Scientist: How does an antibody grip a site that mixes exposed tryptophan and leucines with histidines and arginines, which need polar partners? The target is the metal binding domain of Ada from Chitinophaga.

Its sequence: MWYHRDLHWLQLGRLIHQEKITLGGNQSLKIYGTLSCYSGKRMKNANRVFFADEAEAIRNGYRPCAHCRRAAYLNWKLIAGSK

The starting antibody, numbered sequentially along each chain: VH: EVQLVESGGGLIQPGGSLRLSCVVSGFTVSRKMVSWIRQAPGKGLEWVSVIFPSGLIYYADSVKGRFTISRDSSQNTLYLQMNSLRAEDTAVYYCARGVVYFDAWGQGTLVTVSS VL: DIQMTQSPSPLSASVGDRVTITCQASQDISNELNWYQQKPGKAPKLLIHDASSLQAGVPSRFSGSGSGTDFTFTISSLQPEDIATYYCQQGYRGPVTFGGGTKVEIK

Structure prediction before any mutation:
């Protein structure tokens, strides 16, 4: 997991290009989504995090975004509901 | 099969405005870093701006406050709005995929700023 | 900003010659140095990224080496179609910057 506040923008670009970062997240809400997600575009740098993949986001306690990760969100909701 | 096609260049007076377009095919414009790079006639290459998948934007100091990069994902198109144009902005403007290096380029569109 | 200095500029050589272009960065850029070929009236084409990694479809006569501040681009045997201007570019720290270019001509 990467914190946006700790990355120079060219380091971020390199990690995205290398596919070492494929997802973003909101640290306060514990929501992950695609890098281009419209909800993530409103987020301050201090609250933004990045993940290599969905497994990493889940390990860190993040749930899928209901907008850009709709299918994953519905599955997560079903599992959460059965608890 | 990756293509980038620029348009919107032309002759403009100093202080004028132009909007460049770059229509992209073979990849989704909102899923990659995409840059504008310019080349003055007979000169070298200068990076101008980049937009990230997240919507983060960076500019060269020479264009900050005058140029605005944007994209429209529904049209798979990158834009460069150029305001307060100066003679030193005269160049061929390329759109290119990337930020650390540029692995796909358009053919460019010429912007001439002259009185 | 990181300044990139290329030499020689220009360069004249014969078909079959080994051509060497150098690029010097104003500070350490690790291996984050890329090479482009530009023919007249055309867009630049990426040949080499990360100092020595050859792009797919680029002939093996092109090679790159170096790290830190000093980088070398080599054409092992110059072909007529290699007449172009060659640019180095650092991707280490923003803003990304290009060298001034080396125009390669046939004697």
């Amino acid at each position: 997991m990467w914190y946006h506040r700790d990355l120079h923008w060219l380091q971020l670009g390199r990690l995205i290009h290398q596919e070492k970062i494929t997802l973003g997240g909101n640290q306060s809400l514990k929501i992950y989504g695609t890098l281009s997600c419209y909800s993530g575009k409103r987020m301050k740098n201090a609250n933004r995090v990045f993940f290599a993949d969905e497994a990493e986001a889940i390990r860190n306690g993040y749930r899928p975004c209901a907008h850009c990760r709709r299918a994953a969100y519905l599955n997560w909701k079903l599992i959460a509901g059965s608890k | 099969e990756v293509q980038l096609v620029e348009s919107g260049g032309g002759l403009i007076q100093p202080g004028g405005s132009l909007r460049l377009s770059c229509v992209v095919s073979g990849f989704t414009v909102s899923r990659k870093m995409v840059s504008w790079i310019r080349q003055a006639p007979g000169k070298g290459l200068e990076w101008v701006s980049v937009i990230f998948p997240s919507g983060l934007i960076y500019y060269a100091d020479s264009v900050k406050g005058r140029f605005t990069i944007s994209r429209d994902s529904s049209q798979n198109t990158l834009y460069l709005q150029m305001n307060s144009l100066r003679a030193e902005d005269t160049a061929v403007y390329y759109c290119a995929r990337g930020v650390v290096y540029f692995d796909a380029w358009g053919q460019g569109t010429l912007v001439t700023v002259s009185s | 900003d990181i300044q990139m200095t290329q030499s020689p500029s220009p360069l004249s050589a014969s078909v079959g010659d080994r051509v060497t272009i150098t690029c010097q960065a104003s500070q350490d850029i690790s291996n984050e140095l890329n090479w482009y070929q530009q023919k007249p009236g055309k867009a630049p084409k990426l040949l080499i990224h990360d100092a020595s990694s050859l792009q797919a479809g680029v002939p093996s006569r092109f090679s790159g080496s170096g790290s830190g501040t000093d980088f070398t681009f080599t054409i092992s045997s110059l072909q007529p179609e290699d007449i172009a201007t060659y640019y180095c570019q650092q991707g280490y720290r923003g803003p990304v910057t290009f060298g001034g270019g080396t125009k390669v001509e046939i004697k």

Colleague: No antibody here has been made or assayed; structures and binding effects alike are predictions. I label antibody residues heavy or light; the rest are the target's. Each design is compared with its parent, the best so far.

Scientist: Heavy Val100 rests on Leu10 and Arg14; light Gly94 grazes His8, Trp9 and Leu10. Is heavy V100Y + light G94I tolerated?

Colleague: No, predicted affinity falls sharply. No reliable pose emerges, so crowding by the larger side chains is only a guess.

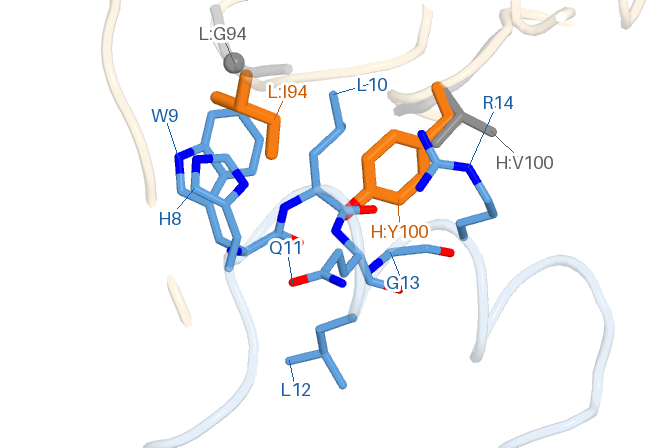
Heavy V100Y + light G94I overlaid on the parent's pose near Trp9, Leu10 and Arg14, with old side chains gray, new ones orange and target residues blue. Each close-up shows one of several predicted models, with close polar atoms joined by dashes; a bond that most other predictions lack is treated as absent in the text.

Scientist: Heavy Ser54 makes a backbone hydrogen bond with Leu35, light Glu32 a salt bridge with Arg14, and light Tyr92 skims Leu10. Is heavy S54W + light E32Q + Y92S + G94S stronger or weaker?

Colleague: Stronger, as modelled, and it becomes the parent. Heavy Trp54 lies against Leu12, Ile16, Leu35, Arg48 and Phe50. Light Ser94 meets Trp9, and light Gln32 still touches Arg14. Covering that largely hydrophobic patch plausibly helps, though four mutations share the credit.

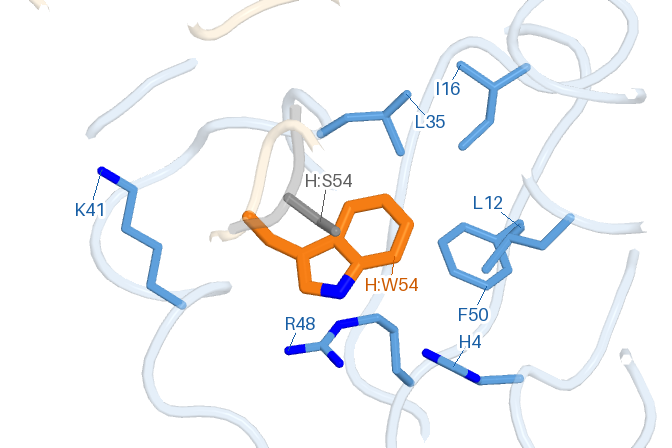
Heavy S54W among Leu12, Ile16, Leu35, Arg48 and Phe50.

Scientist: Heavy Gly98 hardly reaches His17. Does heavy G98D hold on more tightly?

Colleague: Seemingly not; its predicted grip is similar, so the parent stays. The aspartate hydrogen-bonds to His17, but heavy Asp103 stops doing so, perhaps an even trade.

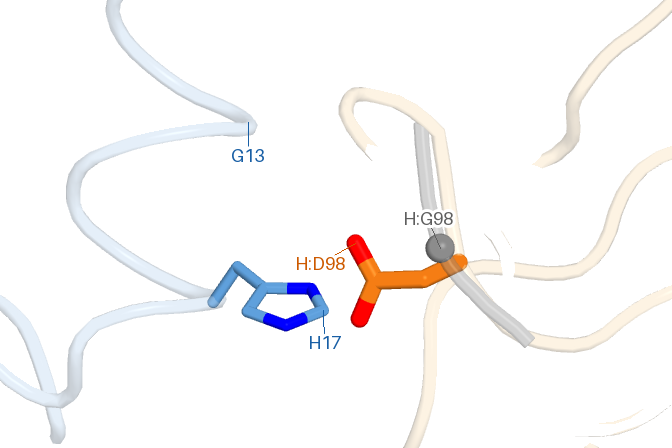
Heavy G98D beside Gly13 and His17.

Scientist: Heavy Tyr58 and light Ser94 contact Trp9, and heavy Tyr101 contacts His17. What comes of heavy Y58S + G98I + Y101I + light S94R?

Colleague: A large predicted reduction. Two aromatic contacts are removed together, but without a trustworthy pose the cause is unclear.

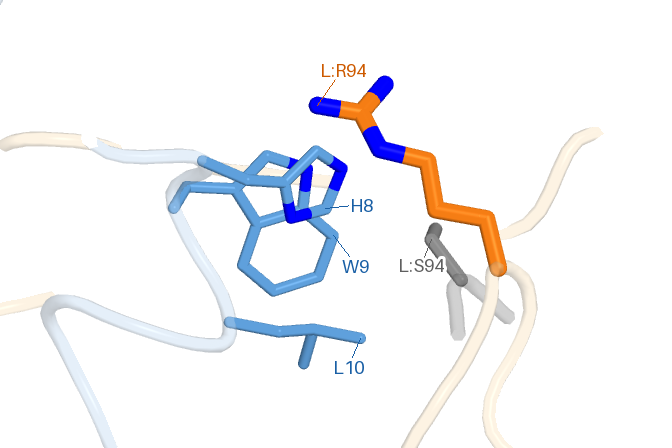
Light S94R overlaid on the parent's pose near His8, Trp9 and Leu10.

Scientist: Heavy Arg31 brushes Ser36, and light Arg93 brushes Leu10. How does heavy R31D + light R93K rank?

Colleague: Above the parent in predicted binding, so it takes over. Heavy Asp31 hydrogen-bonds to Ser36 and heavy Trp54 to His4, while light Lys93 stays peripheral. A short carboxylate suits a serine hydroxyl, though neither mutation is isolated.

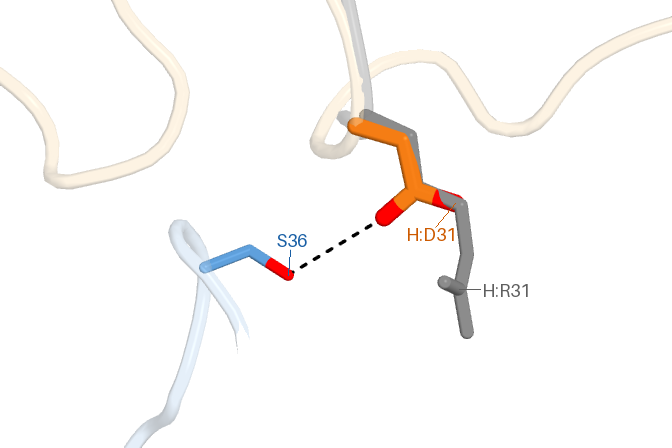
Heavy R31D beside Ser36.

Scientist: Heavy Pro53 sits on Leu35 and Ser36, next to heavy Trp54 on its patch; light Ser92 scarcely meets Leu10. Is heavy P53D + W54M + Y58I + light S92F likely to strengthen binding?

Colleague: No, it is predicted to weaken it greatly. Heavy Met54 misses His4 and Ile16, heavy Asp53 misses Ser36, and heavy Val50 leaves Trp9. Losing three rings from CDR-H2 may spoil its fit.

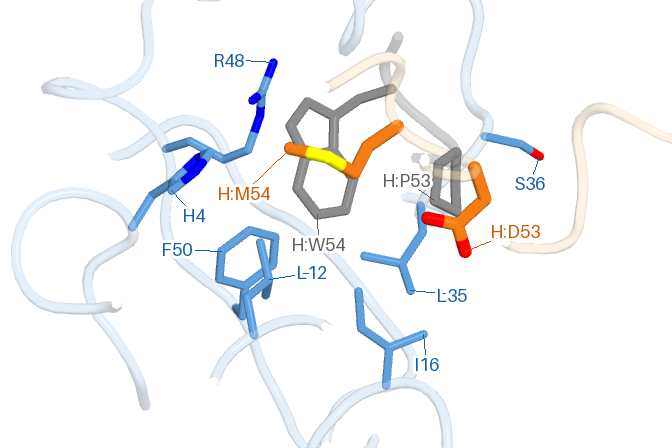
Heavy W54M + P53D near Ile16, Leu35, Ser36 and Phe50.

Scientist: Heavy Leu56 now only grazes His4 and Asn45. Is heavy L56D tolerated?

Colleague: Yes, predicted affinity even improves, making this the parent. The aspartate approaches Arg48 without a salt bridge. His17 gains backbone hydrogen bonds with heavy Val99 and Val100, while heavy Trp54 and Asp103 lose their bonds to His4 and His17. A polar residue may suit this rim better than leucine.

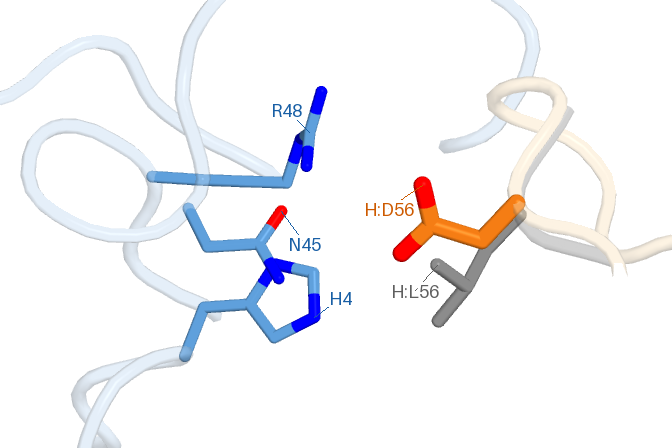
Heavy L56D near His4, Asn45 and Arg48.

Scientist: Heavy Trp54 covers its patch, and light Ser94 touches Trp9. Is the double reversion, heavy W54S + light S94G, stronger or weaker?

Colleague: Weaker, by prediction. Both small residues make only glancing contact. Heavy Asp56 gains a salt bridge with Arg48, which apparently cannot replace the lost packing.

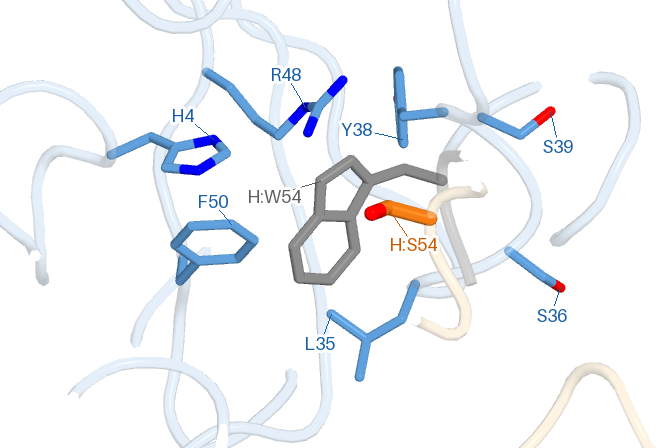
Heavy W54S near Leu35, Ser36, Arg48 and Phe50.

Scientist: Heavy Ser30 skims Ser36 and light Lys93 skims Leu10; heavy Tyr101 is on His17 and light Ser94 on Trp9. Does heavy S30A + Y101F + light K93S + S94M grip more tightly?

Colleague: Seemingly not; the modelled grip loosens greatly. Heavy Phe101 keeps His17. Light Met94 reaches Leu10 as light Val96 loses it, suggesting competition for space, but the culprit is uncertain.

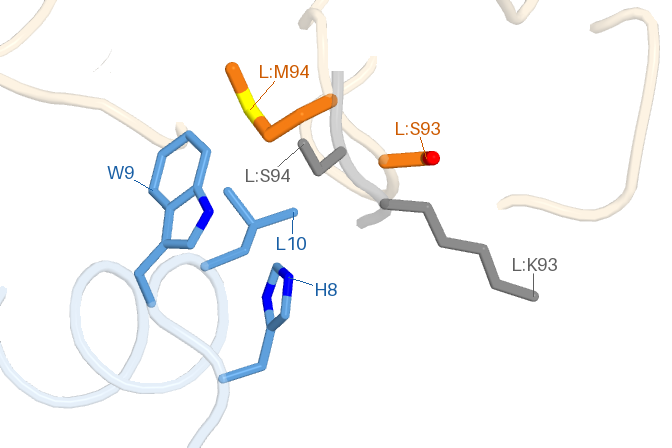
Light S94M + K93S near His8, Trp9 and Leu10.

Scientist: Heavy Tyr58 leans on Trp9, and light Lys93 is marginal. What is the outcome of heavy Y58L + light K93S?

Colleague: A large computed reduction. Heavy Leu58 still touches Trp9, but heavy Trp47 loses it and heavy Phe52 leaves Gly13. The tyrosine may organize this cluster, although light K93S appears in the previous design too and could contribute.

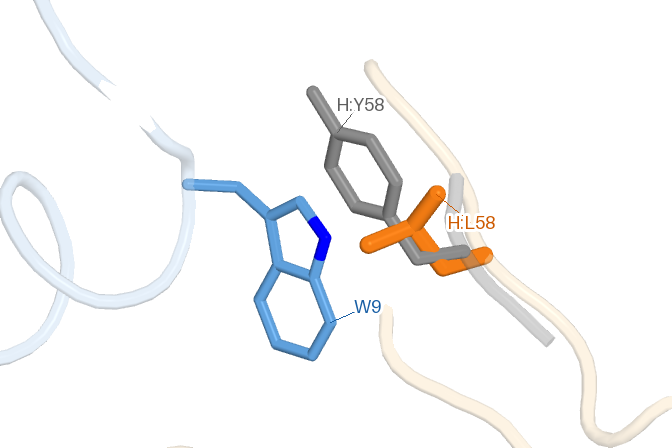
Heavy Y58L beside Trp9.

Scientist: Heavy Val100 now spans Leu10, Arg14 and His17, which heavy Gly98 grazes. With the heavy Trp54 and Tyr58 contacts also at stake, where does heavy W54Q + Y58F + G98N + V100Y rank?

Colleague: Far below the parent, as predicted. Heavy Gln54 keeps only Arg48, and heavy Tyr100 loses Leu10. Heavy Asn98 and Tyr100 both hydrogen-bond to His17, seemingly poor compensation for uncovered hydrophobic surface.

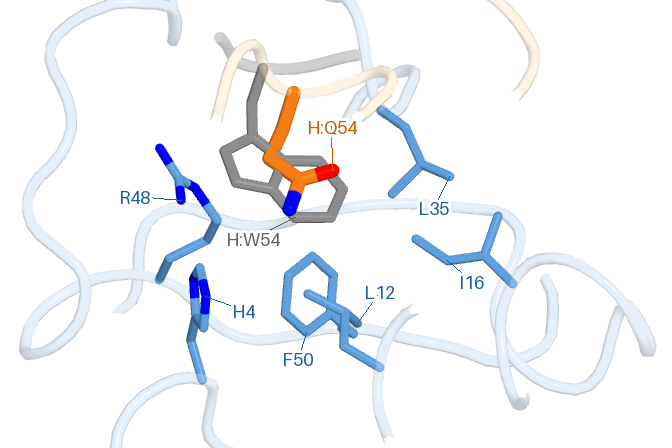
Heavy W54Q near Leu12, Ile16, Leu35, Arg48 and Phe50.

Scientist: Heavy Asp56 hovers near Arg48, and light Asp50 forms a salt bridge with Arg14. Is heavy D56S + light D50G likely to strengthen binding?

Colleague: No, the prediction is neutral, and the parent stays. Neither new residue keeps a steady contact, so both charges look dispensable. The earlier gain from heavy L56D may reflect removing leucine.

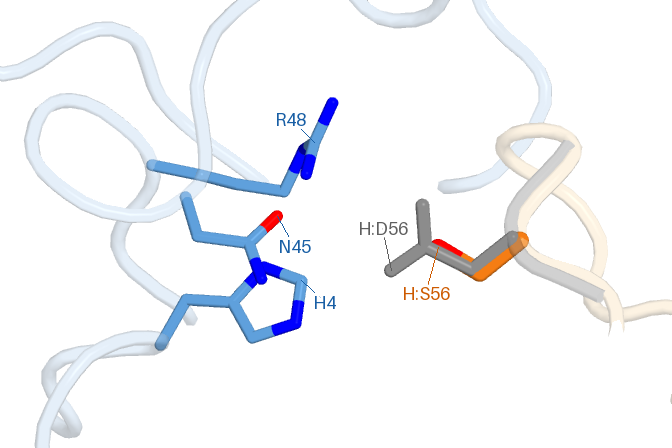
Heavy D56S near His4, Asn45 and Arg48.

Scientist: Heavy Tyr58 and Val100 contact neighboring Trp9 and Leu10, respectively. Is heavy Y58W + V100L tolerated?

Colleague: No, predicted affinity drops. Both keep their partners and heavy Leu100 adds Gly13, but light Val96 loses Leu10. Extra bulk may nudge the light chain away.

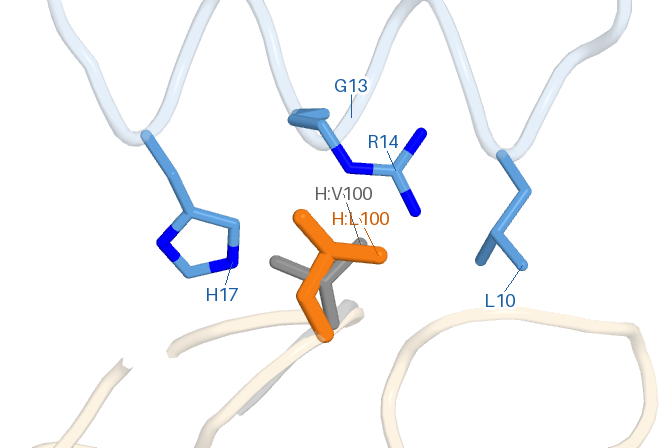
Heavy V100L against Leu10, Gly13, Arg14 and His17.

Scientist: Heavy Met33 lies across Gly13, Ile16 and His17. Is heavy M33Q stronger or weaker?

Colleague: Weaker, the prediction says. Glutamine hydrogen-bonds to the Gly13 backbone but keeps its packing only on Ile16, and hydrogen bonds to Ser36, His17 and Arg14 disappear elsewhere. This helix face seems to prefer a nonpolar partner.

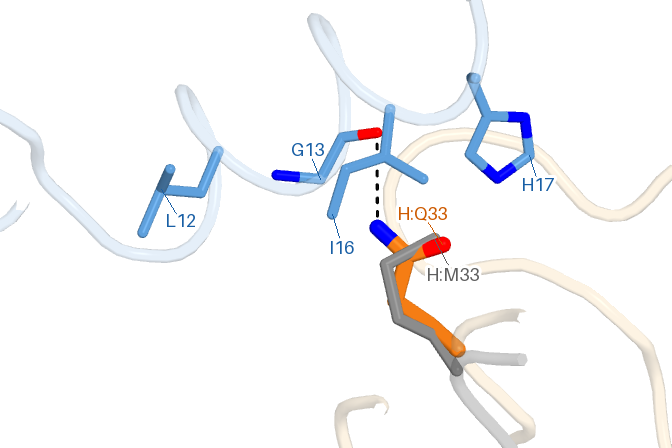
Heavy M33Q near Gly13, Ile16 and His17.

Scientist: Heavy Pro53 contacts Leu35 and Ser36; light Gln32 hydrogen-bonds to Arg14. Does heavy P53L + light Q32E hold tighter?

Colleague: Seemingly not; its computed grip loosens. Leucine keeps both contacts and glutamate restores the salt bridge, yet heavy Val99 and Val100 lose their backbone bonds to His17. Perhaps proline's rigidity helps set the pose.

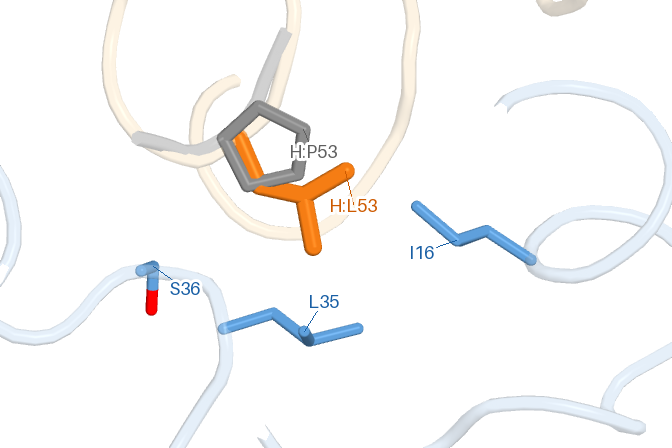
Heavy P53L near Ile16, Leu35 and Ser36.

Scientist: Heavy Phe52 touches Trp9 and Gly13, and heavy Tyr58 shares Trp9. What follows from heavy F52W + Y58F?

Colleague: A large predicted reduction. Heavy Trp52 adds Leu12 and Ile16, while light Gln32 loses its Arg14 bond and light Val96 loses Leu10. The bigger ring may shift the pose, or the missing tyrosine hydroxyl may matter.

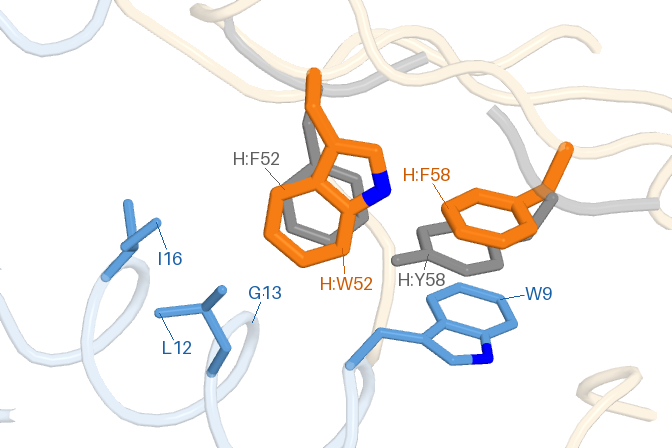
Heavy F52W + Y58F around Trp9, Leu12, Gly13 and Ile16.

Scientist: Heavy Val100 touches Leu10, Arg14 and His17. How does heavy V100I alone rank?

Colleague: Level with the parent in predicted binding, so it isn't kept. The contacts are unchanged, probably because isoleucine preserves valine's branched shape.

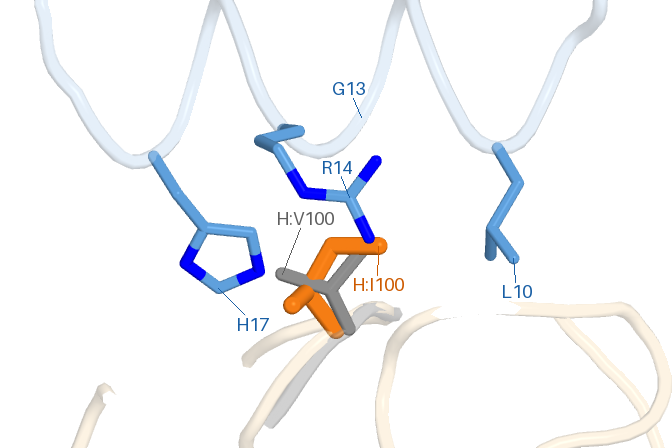
Heavy V100I against Leu10, Arg14 and His17.

Scientist: Heavy Tyr101 also rests on His17. Is heavy V100I + Y101W likely to strengthen binding?

Colleague: No, it is predicted to be neutral. Heavy Trp101 adds hydrogen bonds to His17, but light-chain contacts with Arg14 and Leu10 are lost, possibly cancelling the gain.

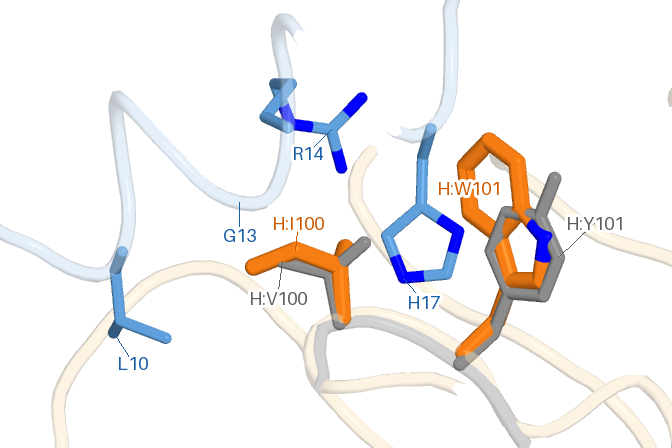
Heavy V100I + Y101W near Leu10, Arg14 and His17.

Scientist: Which design is best overall?

Colleague: The one carrying heavy R31D + S54W + L56D and light E32Q + Y92S + R93K + G94S. It is predicted to bind far better than the start, with a confidently modelled interface.

Its sequence: VH: EVQLVESGGGLIQPGGSLRLSCVVSGFTVSDKMVSWIRQAPGKGLEWVSVIFPWGDIYYADSVKGRFTISRDSSQNTLYLQMNSLRAEDTAVYYCARGVVYFDAWGQGTLVTVSS VL: DIQMTQSPSPLSASVGDRVTITCQASQDISNQLNWYQQKPGKAPKLLIHDASSLQAGVPSRFSGSGSGTDFTFTISSLQPEDIATYYCQQGSKSPVTFGGGTKVEIK

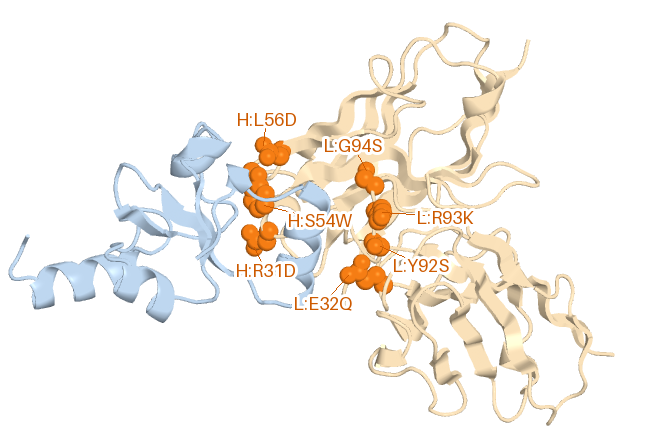
The final complex, target pale blue and antibody pale orange, with mutated side chains as orange spheres.

Scientist: So what does this target want?

Colleague: The predictions favor fitted hydrophobic packing: tryptophan at heavy 54 over the Leu35 and Phe50 patch, proline at heavy 53, and methionine at heavy 33 against the helix. Around Trp9 they favor heavy Trp47, Val50, Phe52 and Tyr58, with a small serine at light 94. Every design replacing heavy Tyr58 fares worse, though always alongside other mutations.

Heavy 100 suits valine or isoleucine, and heavy 101 an aromatic ring against His17. Polar residues suit the edges: aspartate at heavy 31 for Ser36, aspartate or serine at heavy 56, and glutamine at light 32 for Arg14. The predictions argue against adding bulk around Trp9 and Leu10, and against trading nonpolar packing for an extra hydrogen bond or salt bridge.